# A minibinder against NrdH-redoxin

The target is NrdH-redoxin from Bacillales, and the starting design is an 84-residue minibinder. All structures here are generated by a model, and every effect on binding is predicted from them rather than measured.

Target sequence: MKPSVKIYTISTCSDCHQAKRYFKEHQIDFIEYNCEDNPEYAEEVLRLTGMQTVPTIVIDDQVFVGFADNFKEITALLG

Starting design: NKLKREIKKAVKHALAFVESVEKHPRSPKFSLDFARVHFRLKKKRHKRLIKLAKKQGISTKKLKKTLKMLKKAFKKAKKVKKAQ

Modelled complex:
Amino acid sequence: MKPSVKIYTISTCSDCHQAKRYFKEHQIDFIEYNCEDNPEYAEEVLRLTGMQTVPTIVIDDQVFVGFADNFKEITALLG
Amino acid sequence: NKLKREIKKAVKHALAFVESVEKHPRSPKFSLDFARVHFRLKKKRHKRLIKLAKKQGISTKKLKKTLKMLKKAFKKAKKVKKAQ
């Protein structure tokens, strides 16, 4: 069963774009929550991380703050 | 009352925003761009709720207080990040 991948973003976030590019290039299905669209998405980032931070990436039950900083672990989980 | 619940939620979320920007403003993982987006959304919601609360005769005291806190906290966060 494939892992659930969710990413919280804003449009100007370069690390967010790098994450989405990786997911697309590796045919990883994901759900994007653009925080510019709905304040509840931004509230969820705070609930998950306690910080004003994007991208926030959730893989199943694991929360990652940033893509580049967590590249090794994220790619190991996704494969 | 749905409006009263929305007001309580907006006030709670405003306090959480203030706490988050005060706790780790120097962290390299703190995104000023994200904080700006989040602040603008919260300010917009607060202003909308203040207008609605006035129409229904509901107190705006907590909304106005926390709107002021939101503005102050974001202004401080901007200064901290520019100094880095």
């Amino acid at each position: 069963m494939k892992p659930s991948v969710k990413i919280y973003t804003i449009s100007t976030c370069s690390d967010c774009h790098q994450a989405k590019r990786y997911f697309k290039e590796h045919q990883i299905d994901f759900i994007e929550y653009n925080c510019e669209d709905n304040p509840e998405y931004a509230e969820e980032v705070l609930r998950l991380t306690g910080m004003q931070t994007v991208p926030t990436i959730v893989i199943d039950d694991q929360v990652f703050v940033g893509f580049a900083d967590n590249f090794k672990e994220i790619t190991a989980l996704l494969g | 009352n749905k409006l009263k619940r929305e007001i309580k939620k907006a006030v709670k979320h405003a306090l959480a925003f203030v706490e988050s920007v005060e706790k780790h403003p120097r962290s390299p993982k703190f995104s000023l761009d994200f904080a700006r987006v989040h602040f603008r959304l919260k300010k917009k919601r607060h202003k909308r709720l203040i207008k609605l609360a006035k129409k229904q005769g509901i107190s705006t005291k907590k909304l106005k207080k926390t709107l002021k806190m939101l503005k102050k906290a974001f202004k401080k966060a901007k200064k901290v990040k520019k100094a880095q």

The binder meets the target with two helices and their connecting loop. On helix 2, its Phe34 sits in a pocket formed by target Ile10, Cys35, Ala42, Val45, Gln52, Thr53 and Val54. Binder residues from both helices and the loop surround target Gln52, while binder Lys9, Lys42 and Arg45 form salt bridges with an acidic patch, target Glu40 and Glu43.

All substitutions are in the binder. Each variant is built on, and compared with, the best design so far, called the incumbent.

## The acidic patch and its surroundings

Q: Does p.Asp33Tyr/p.Arg45Gln leave the binder's affinity intact?

A: No, predicted affinity drops sharply. On binder helix 2, Asp33 grazes target Ile10 and Thr12, and Arg45 pairs with target Glu40. The variant cannot be placed reliably on the target. Added bulk, the lost positive charge or both could be responsible.

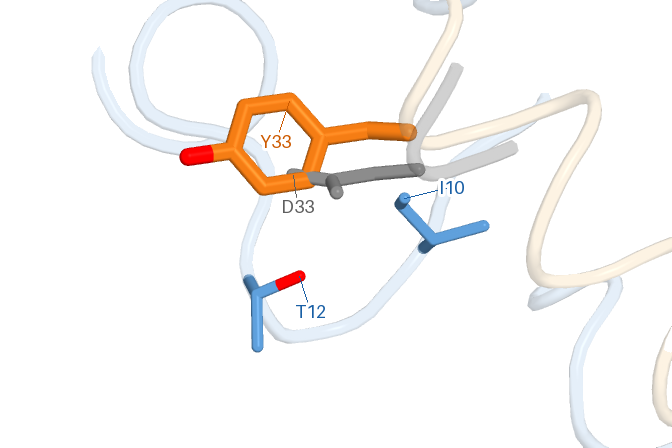
The substitution p.Asp33Tyr near target Ile10 and Thr12, with the old side chain gray, the new one orange and target residues blue. Only one of the repeated predictions is pictured each time, with dashes for its possible hydrogen bonds; the text counts only contacts that most of the models share.

Q: Does the p.Phe34Gly/p.Leu41Trp variant bind more tightly than the incumbent?

A: No, it is predicted to bind far less tightly, with no dependable binding mode. Glycine removes the ring that fills the pocket, while tryptophan enlarges a side chain resting on target Pro39. The emptied pocket is the likelier cause, though neither change is tested alone.

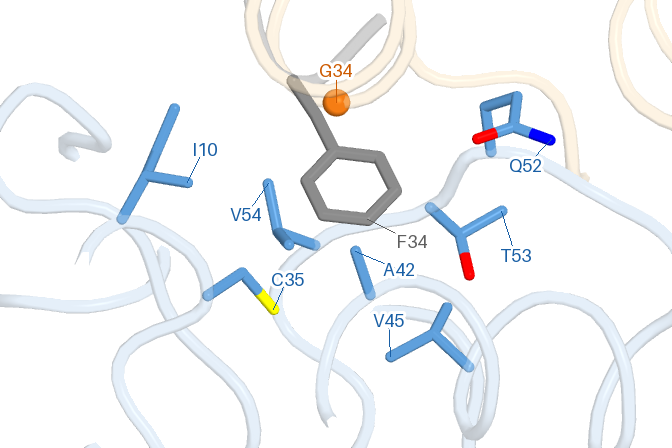
The substitution p.Phe34Gly among target Ile10, Cys35, Ala42, Val45, Gln52, Thr53 and Val54.

Q: How does p.Ala16His/p.Leu41Glu alter the way the binder recognises the target?

A: Predicted recognition is essentially unchanged, so the starting design stays. On helix 1, binder Ala16 only brushes target Leu46, and histidine adds a faint contact with target Glu43. Binder Glu41 rests on target Pro39 as leucine does, suggesting that this position tolerates a polar group.

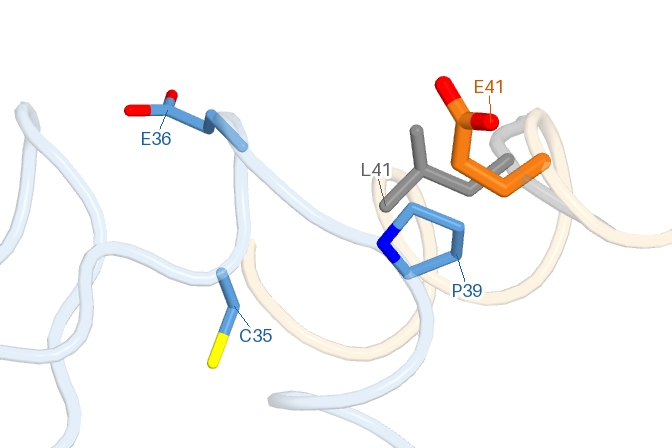
The substitution p.Leu41Glu beside target Cys35, Glu36 and Pro39.

Q: Suppose someone swaps in p.His13Asp/p.Val21Thr. Is that an upgrade for binding?

A: Yes, a predicted upgrade, and both helix 1 substitutions carry forward. Binder Val21 merely leans on target Gln52, whereas the similarly sized threonine hydrogen-bonds to it. Binder Asp13 keeps histidine's contact with target Glu43 but brings negative charge near that residue and target Glu40. The new hydrogen bond may outweigh the repulsion, but the contributions cannot be separated.

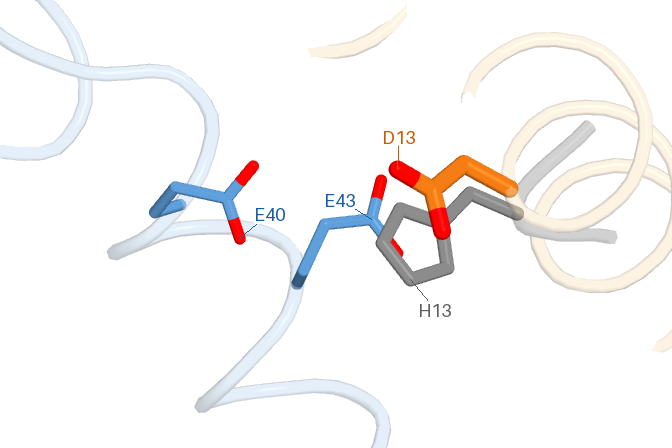
The substitution p.His13Asp facing target Glu40 and Glu43.

Q: What is the expected binding outcome of p.Asp13His/p.Ser27Leu?

A: Probably diminished binding. Restoring binder His13 removes the like-charge pairing and keeps contact with target Glu43. In the binder loop, Leu27 lies against target Met51 as serine does, but binder His24 loses its hold on that methionine. That loss may contribute; relieving the repulsion evidently does not guarantee a gain.

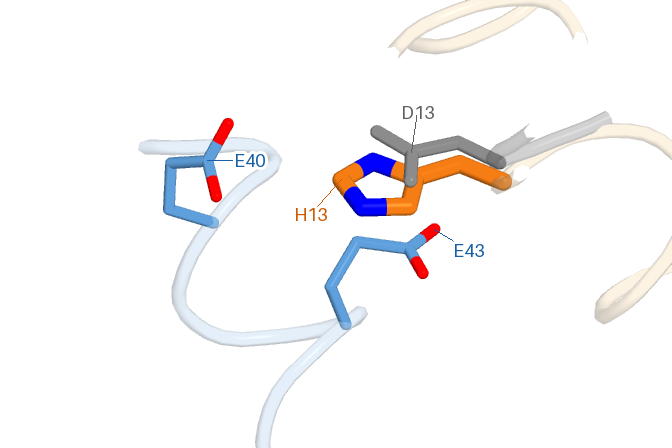
The substitution p.Asp13His facing target Glu40 and Glu43.

## The pocket and its rim

Q: Does p.Lys9Asn/p.Phe34Ile leave affinity intact?

A: No, computed affinity falls steeply. Asparagine lacks the charge behind binder Lys9's salt bridge to target Glu40, and branched isoleucine probably fills the pocket less well than a flat ring. The variant's placement is too uncertain to reveal new contacts.

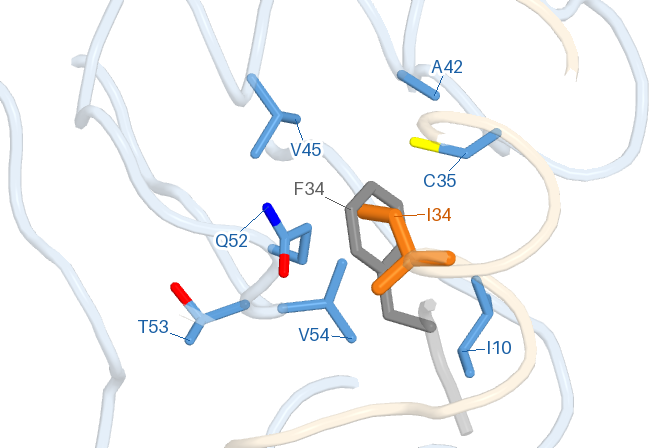
The substitution p.Phe34Ile among target Ile10, Cys35, Ala42, Val45, Gln52, Thr53 and Val54.

Q: Does the p.Lys9Ser/p.Phe34Leu variant bind more tightly than the incumbent?

A: No, much less tightly, by prediction. Binder Leu34 still touches target Cys35, Gln52, Thr53 and Val54 but misses target Ile10, Ala42 and Val45, suggesting an underfilled pocket. Binder Ser9 gives up the bridge to target Glu40, and binder Ser20 and Thr21 lose their hydrogen bonds to target Gln52.

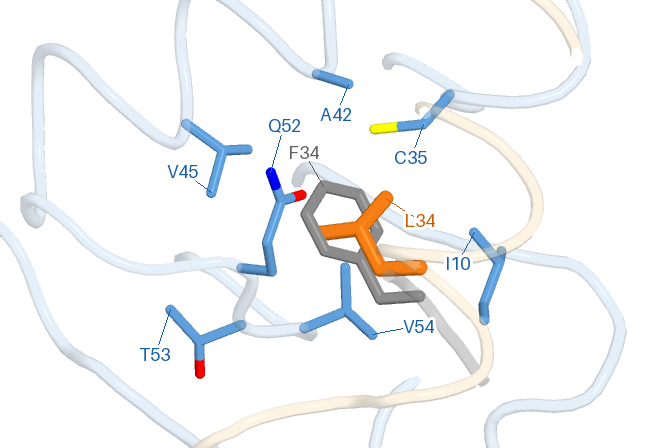
The substitution p.Phe34Leu among target Ile10, Cys35, Ala42, Val45, Gln52, Thr53 and Val54.

Q: How does p.Phe30Met/p.Phe34Val alter recognition of the target?

A: Modelled recognition worsens greatly, and no convincing complex emerges. In the incumbent's loop, Phe30 lies against target Met51 and Gln52. Methionine replaces that rigid ring with a flexible chain, while valine is probably too short to span the pocket.

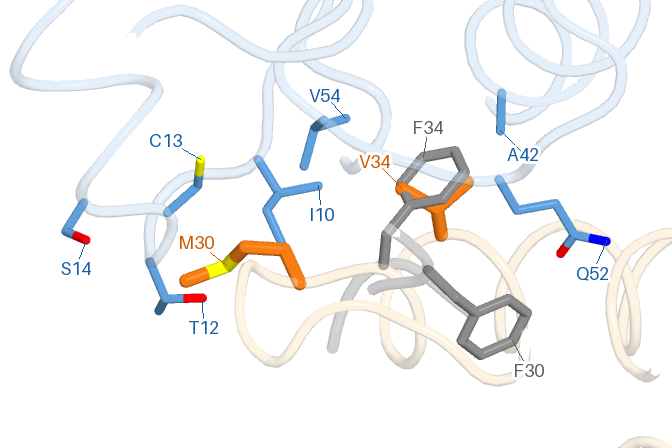
The substitutions p.Phe30Met/p.Phe34Val with target Ile10, Thr12, Cys13, Ser14, Ala42, Gln52 and Val54.

Q: Suppose someone swaps in p.Arg26Gly/p.Leu41His. Is that an upgrade?

A: Yes, a computed upgrade, and this variant becomes the incumbent. Binder His41 keeps leucine's contact with target Pro39, reaches target Glu36 and hydrogen-bonds to the backbone of target Cys35. Binder Asp33 also gains a hydrogen bond to target Thr12, and binder Asp13 no longer sits near target Glu40. Binder loop position 26 makes no lasting contact either way, so histidine's combination of packing and polarity is the more visible explanation, although glycine could act through loop shape.

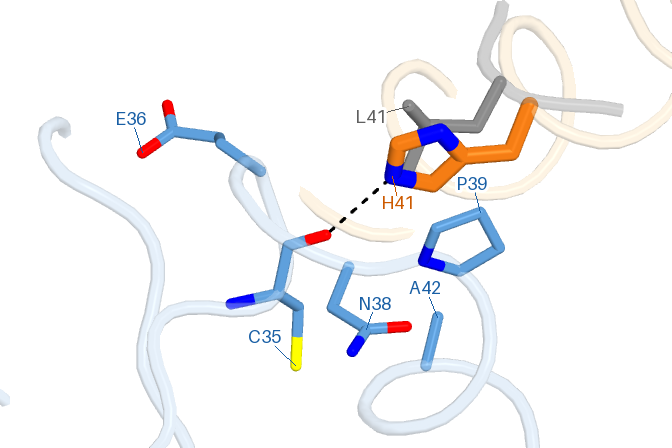
The substitution p.Leu41His beside target Cys35, Glu36, Asn38, Pro39 and Ala42.

Q: What is the expected binding outcome of p.Ser27Leu/p.Phe34Trp?

A: Probably greatly diminished binding, with no trustworthy position on the target. Binder Ser27 only skims target Met51, whereas binder Phe34 occupies the pocket, where tryptophan may be too large. However, p.Ser27Leu also appears in an earlier setback and may share responsibility.

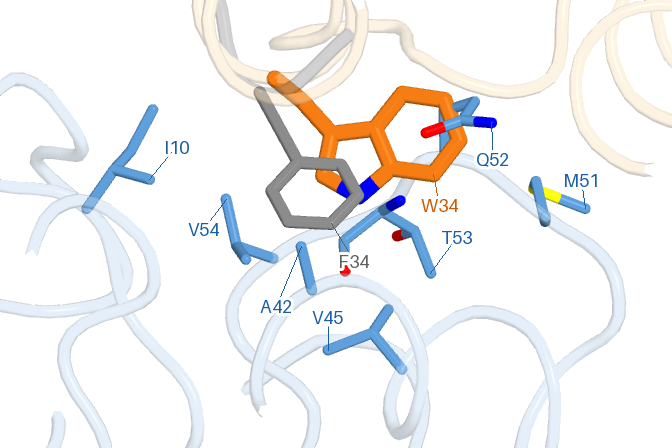
The substitution p.Phe34Trp, overlaid on the incumbent's pose, among target Ile10, Ala42, Val45, Met51, Gln52, Thr53 and Val54.

Q: Does p.Asp33Asn/p.Val37Tyr leave affinity intact?

A: No, predicted affinity drops a long way. Binder Val37 rests on target Ile10 and Glu36; tyrosine leaves that isoleucine and hydrogen-bonds to the backbone of target Cys35 and Glu36. Meanwhile, binder His41 loses its bond to target Cys35, and binder Asn33 fails to keep the one to target Thr12. The new bonds apparently do not repay these losses.

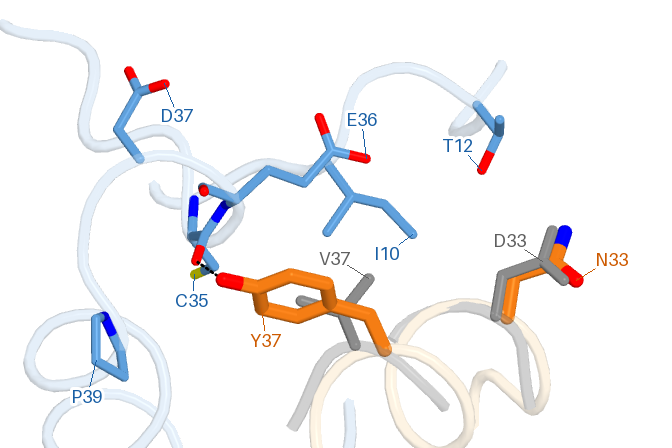
The substitutions p.Asp33Asn/p.Val37Tyr with target Ile10, Thr12, Cys35, Glu36, Asp37 and Pro39.

## Around target Gln52 and Glu43

Q: Does the p.Phe17Met/p.Ser31Leu variant bind more tightly than the incumbent?

A: No, it is expected to bind far less tightly, and its contacts are unresolved. In the incumbent, Phe17 presses against target Gln52, and binder Ser31 makes a backbone-to-backbone hydrogen bond with the same residue. Leucine retains the necessary backbone atoms, but its bulk might obstruct that close approach. Losing the aromatic ring may also hurt.

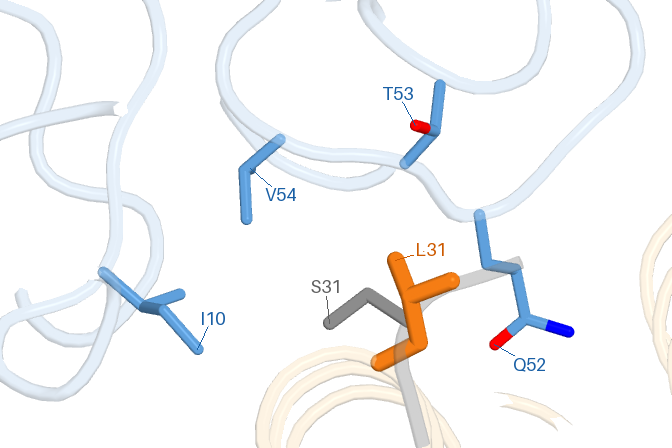
The substitution p.Ser31Leu near target Ile10, Gln52, Thr53 and Val54.

Q: How does p.Asp13Ser/p.Val37His alter recognition?

A: Predicted recognition worsens markedly. Binder Ser13 trades repulsion from target Glu43 for a hydrogen bond, but binder His37 retains only target Glu36 and lets go of target Ile10. Binder His41 again loses its bond to target Cys35, and binder Phe34 parts from target Thr53. Together with the tyrosine variant, this suggests that a ring at binder position 37 disturbs its neighbours.

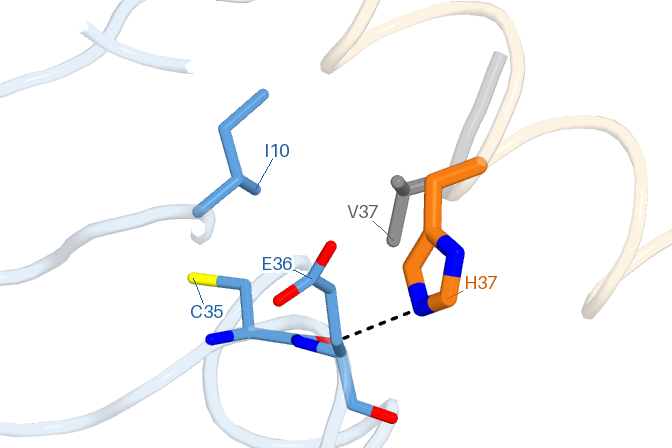
The substitution p.Val37His beside target Ile10, Cys35 and Glu36.

Q: Suppose someone swaps in p.Ser20Ile/p.Phe34Leu. Is that an upgrade?

A: No, a large predicted downgrade. Binder Ile20 keeps contact with target Leu46 and adds target Gly50 and Met51, but forfeits serine's hydrogen bond to target Gln52. Binder Leu34 again falls short of target Ile10, Ala42 and Val45. Gains elsewhere, including a salt bridge from binder Lys29 to target Asp69, do not compensate.

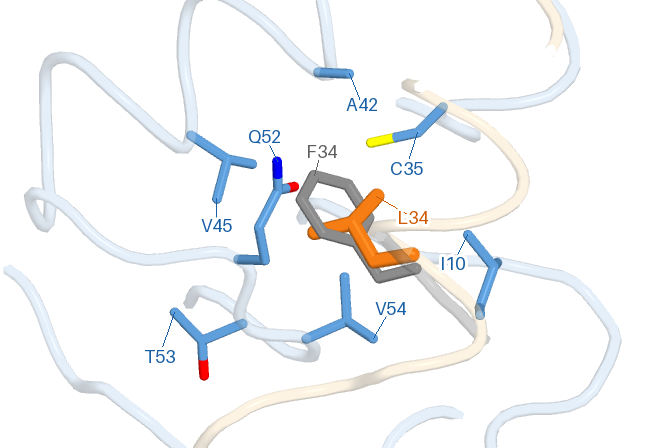
The substitution p.Phe34Leu among target Ile10, Cys35, Ala42, Val45, Gln52, Thr53 and Val54.

Q: What is the expected binding outcome of p.Asp13Tyr/p.His24Asn?

A: Probably unchanged binding, so the incumbent stays. Binder Tyr13 touches target Glu43 without aspartate's repulsion, while binder Asn24 drops histidine's contact with target Met51. The effects may cancel, or both may be small.

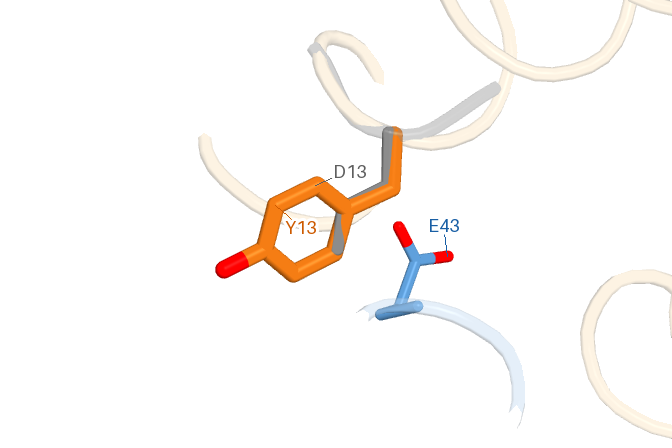
The substitution p.Asp13Tyr facing target Glu43.

Q: Does p.His38Phe/p.Lys42Glu leave affinity intact?

A: No, modelled affinity falls heavily. On helix 2, binder Phe38 preserves histidine's packing against target Ala42, Glu43 and Leu46 but cannot make its hydrogen bonds to target Glu43 and Gln52. Binder Glu42 turns a salt bridge with target Glu43 into repulsion. Either change could be costly.

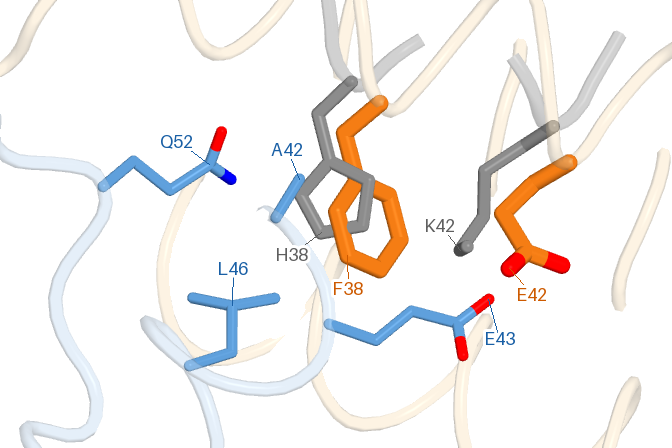
The substitutions p.His38Phe/p.Lys42Glu with target Ala42, Glu43, Leu46 and Gln52.

Q: Does the p.Pro25Met/p.Lys42Ala variant bind more tightly than the incumbent?

A: Yes, it is predicted to bind more tightly, and both substitutions are kept. Binder Ala42 gives up the salt bridge to target Glu43, and binder loop position 25 has no persistent target contact as proline or methionine. The contacts do not explain the gain, but the bridge appears dispensable here.

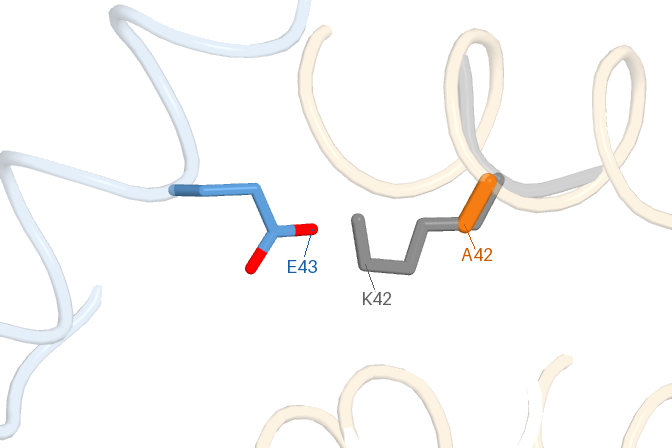
The substitution p.Lys42Ala near target Glu43.

## The whole interface

The best design carries p.His13Asp/p.Val21Thr/p.Pro25Met/p.Arg26Gly/p.Leu41His/p.Lys42Ala. It is predicted to bind far better than the starting design, with a confidently modelled interface.

Final design: NKLKREIKKAVKDALAFVESTEKHMGSPKFSLDFARVHFRHAKKRHKRLIKLAKKQGISTKKLKKTLKMLKKAFKKAKKVKKAQ

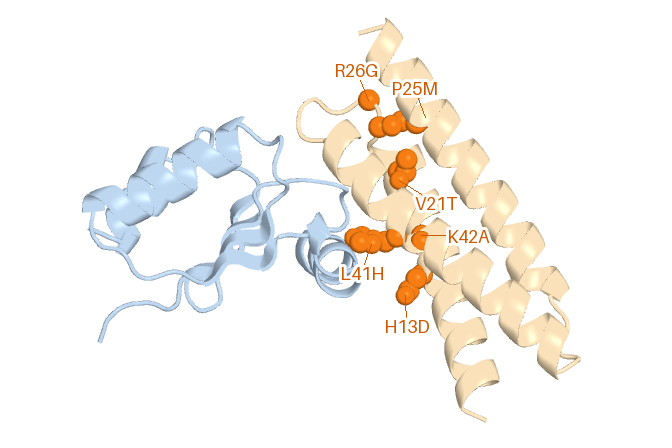
The final complex, with the target pale blue, the binder pale orange and side chains that differ from the start as orange spheres.

Because the substitutions come in pairs, preferences at single positions are inferences. The predictions most consistently favour phenylalanine at binder position 34, in the largely hydrophobic pocket. Every variant with glycine, valine, isoleucine, leucine or tryptophan there fares far worse.

They also favour enclosing target Gln52, with packing from binder Phe17 and Phe30 and hydrogen bonds from binder Ser20, Thr21, His38 and the Ser31 backbone. At the rim, they favour a compact binder Val37 against target Ile10, binder Asp33 bonded to target Thr12, and binder His41 reaching the backbone of target Cys35.

Charge matching at the acidic patch seems less important, since the best design tolerates Asp13 and does without Lys42. The predictions argue against rings at binder position 37, bulk at 31 or 33, and trading hydrogen bonds at 20 or 38 for purely hydrophobic contact, the latter tested only alongside an acid at binder position 42.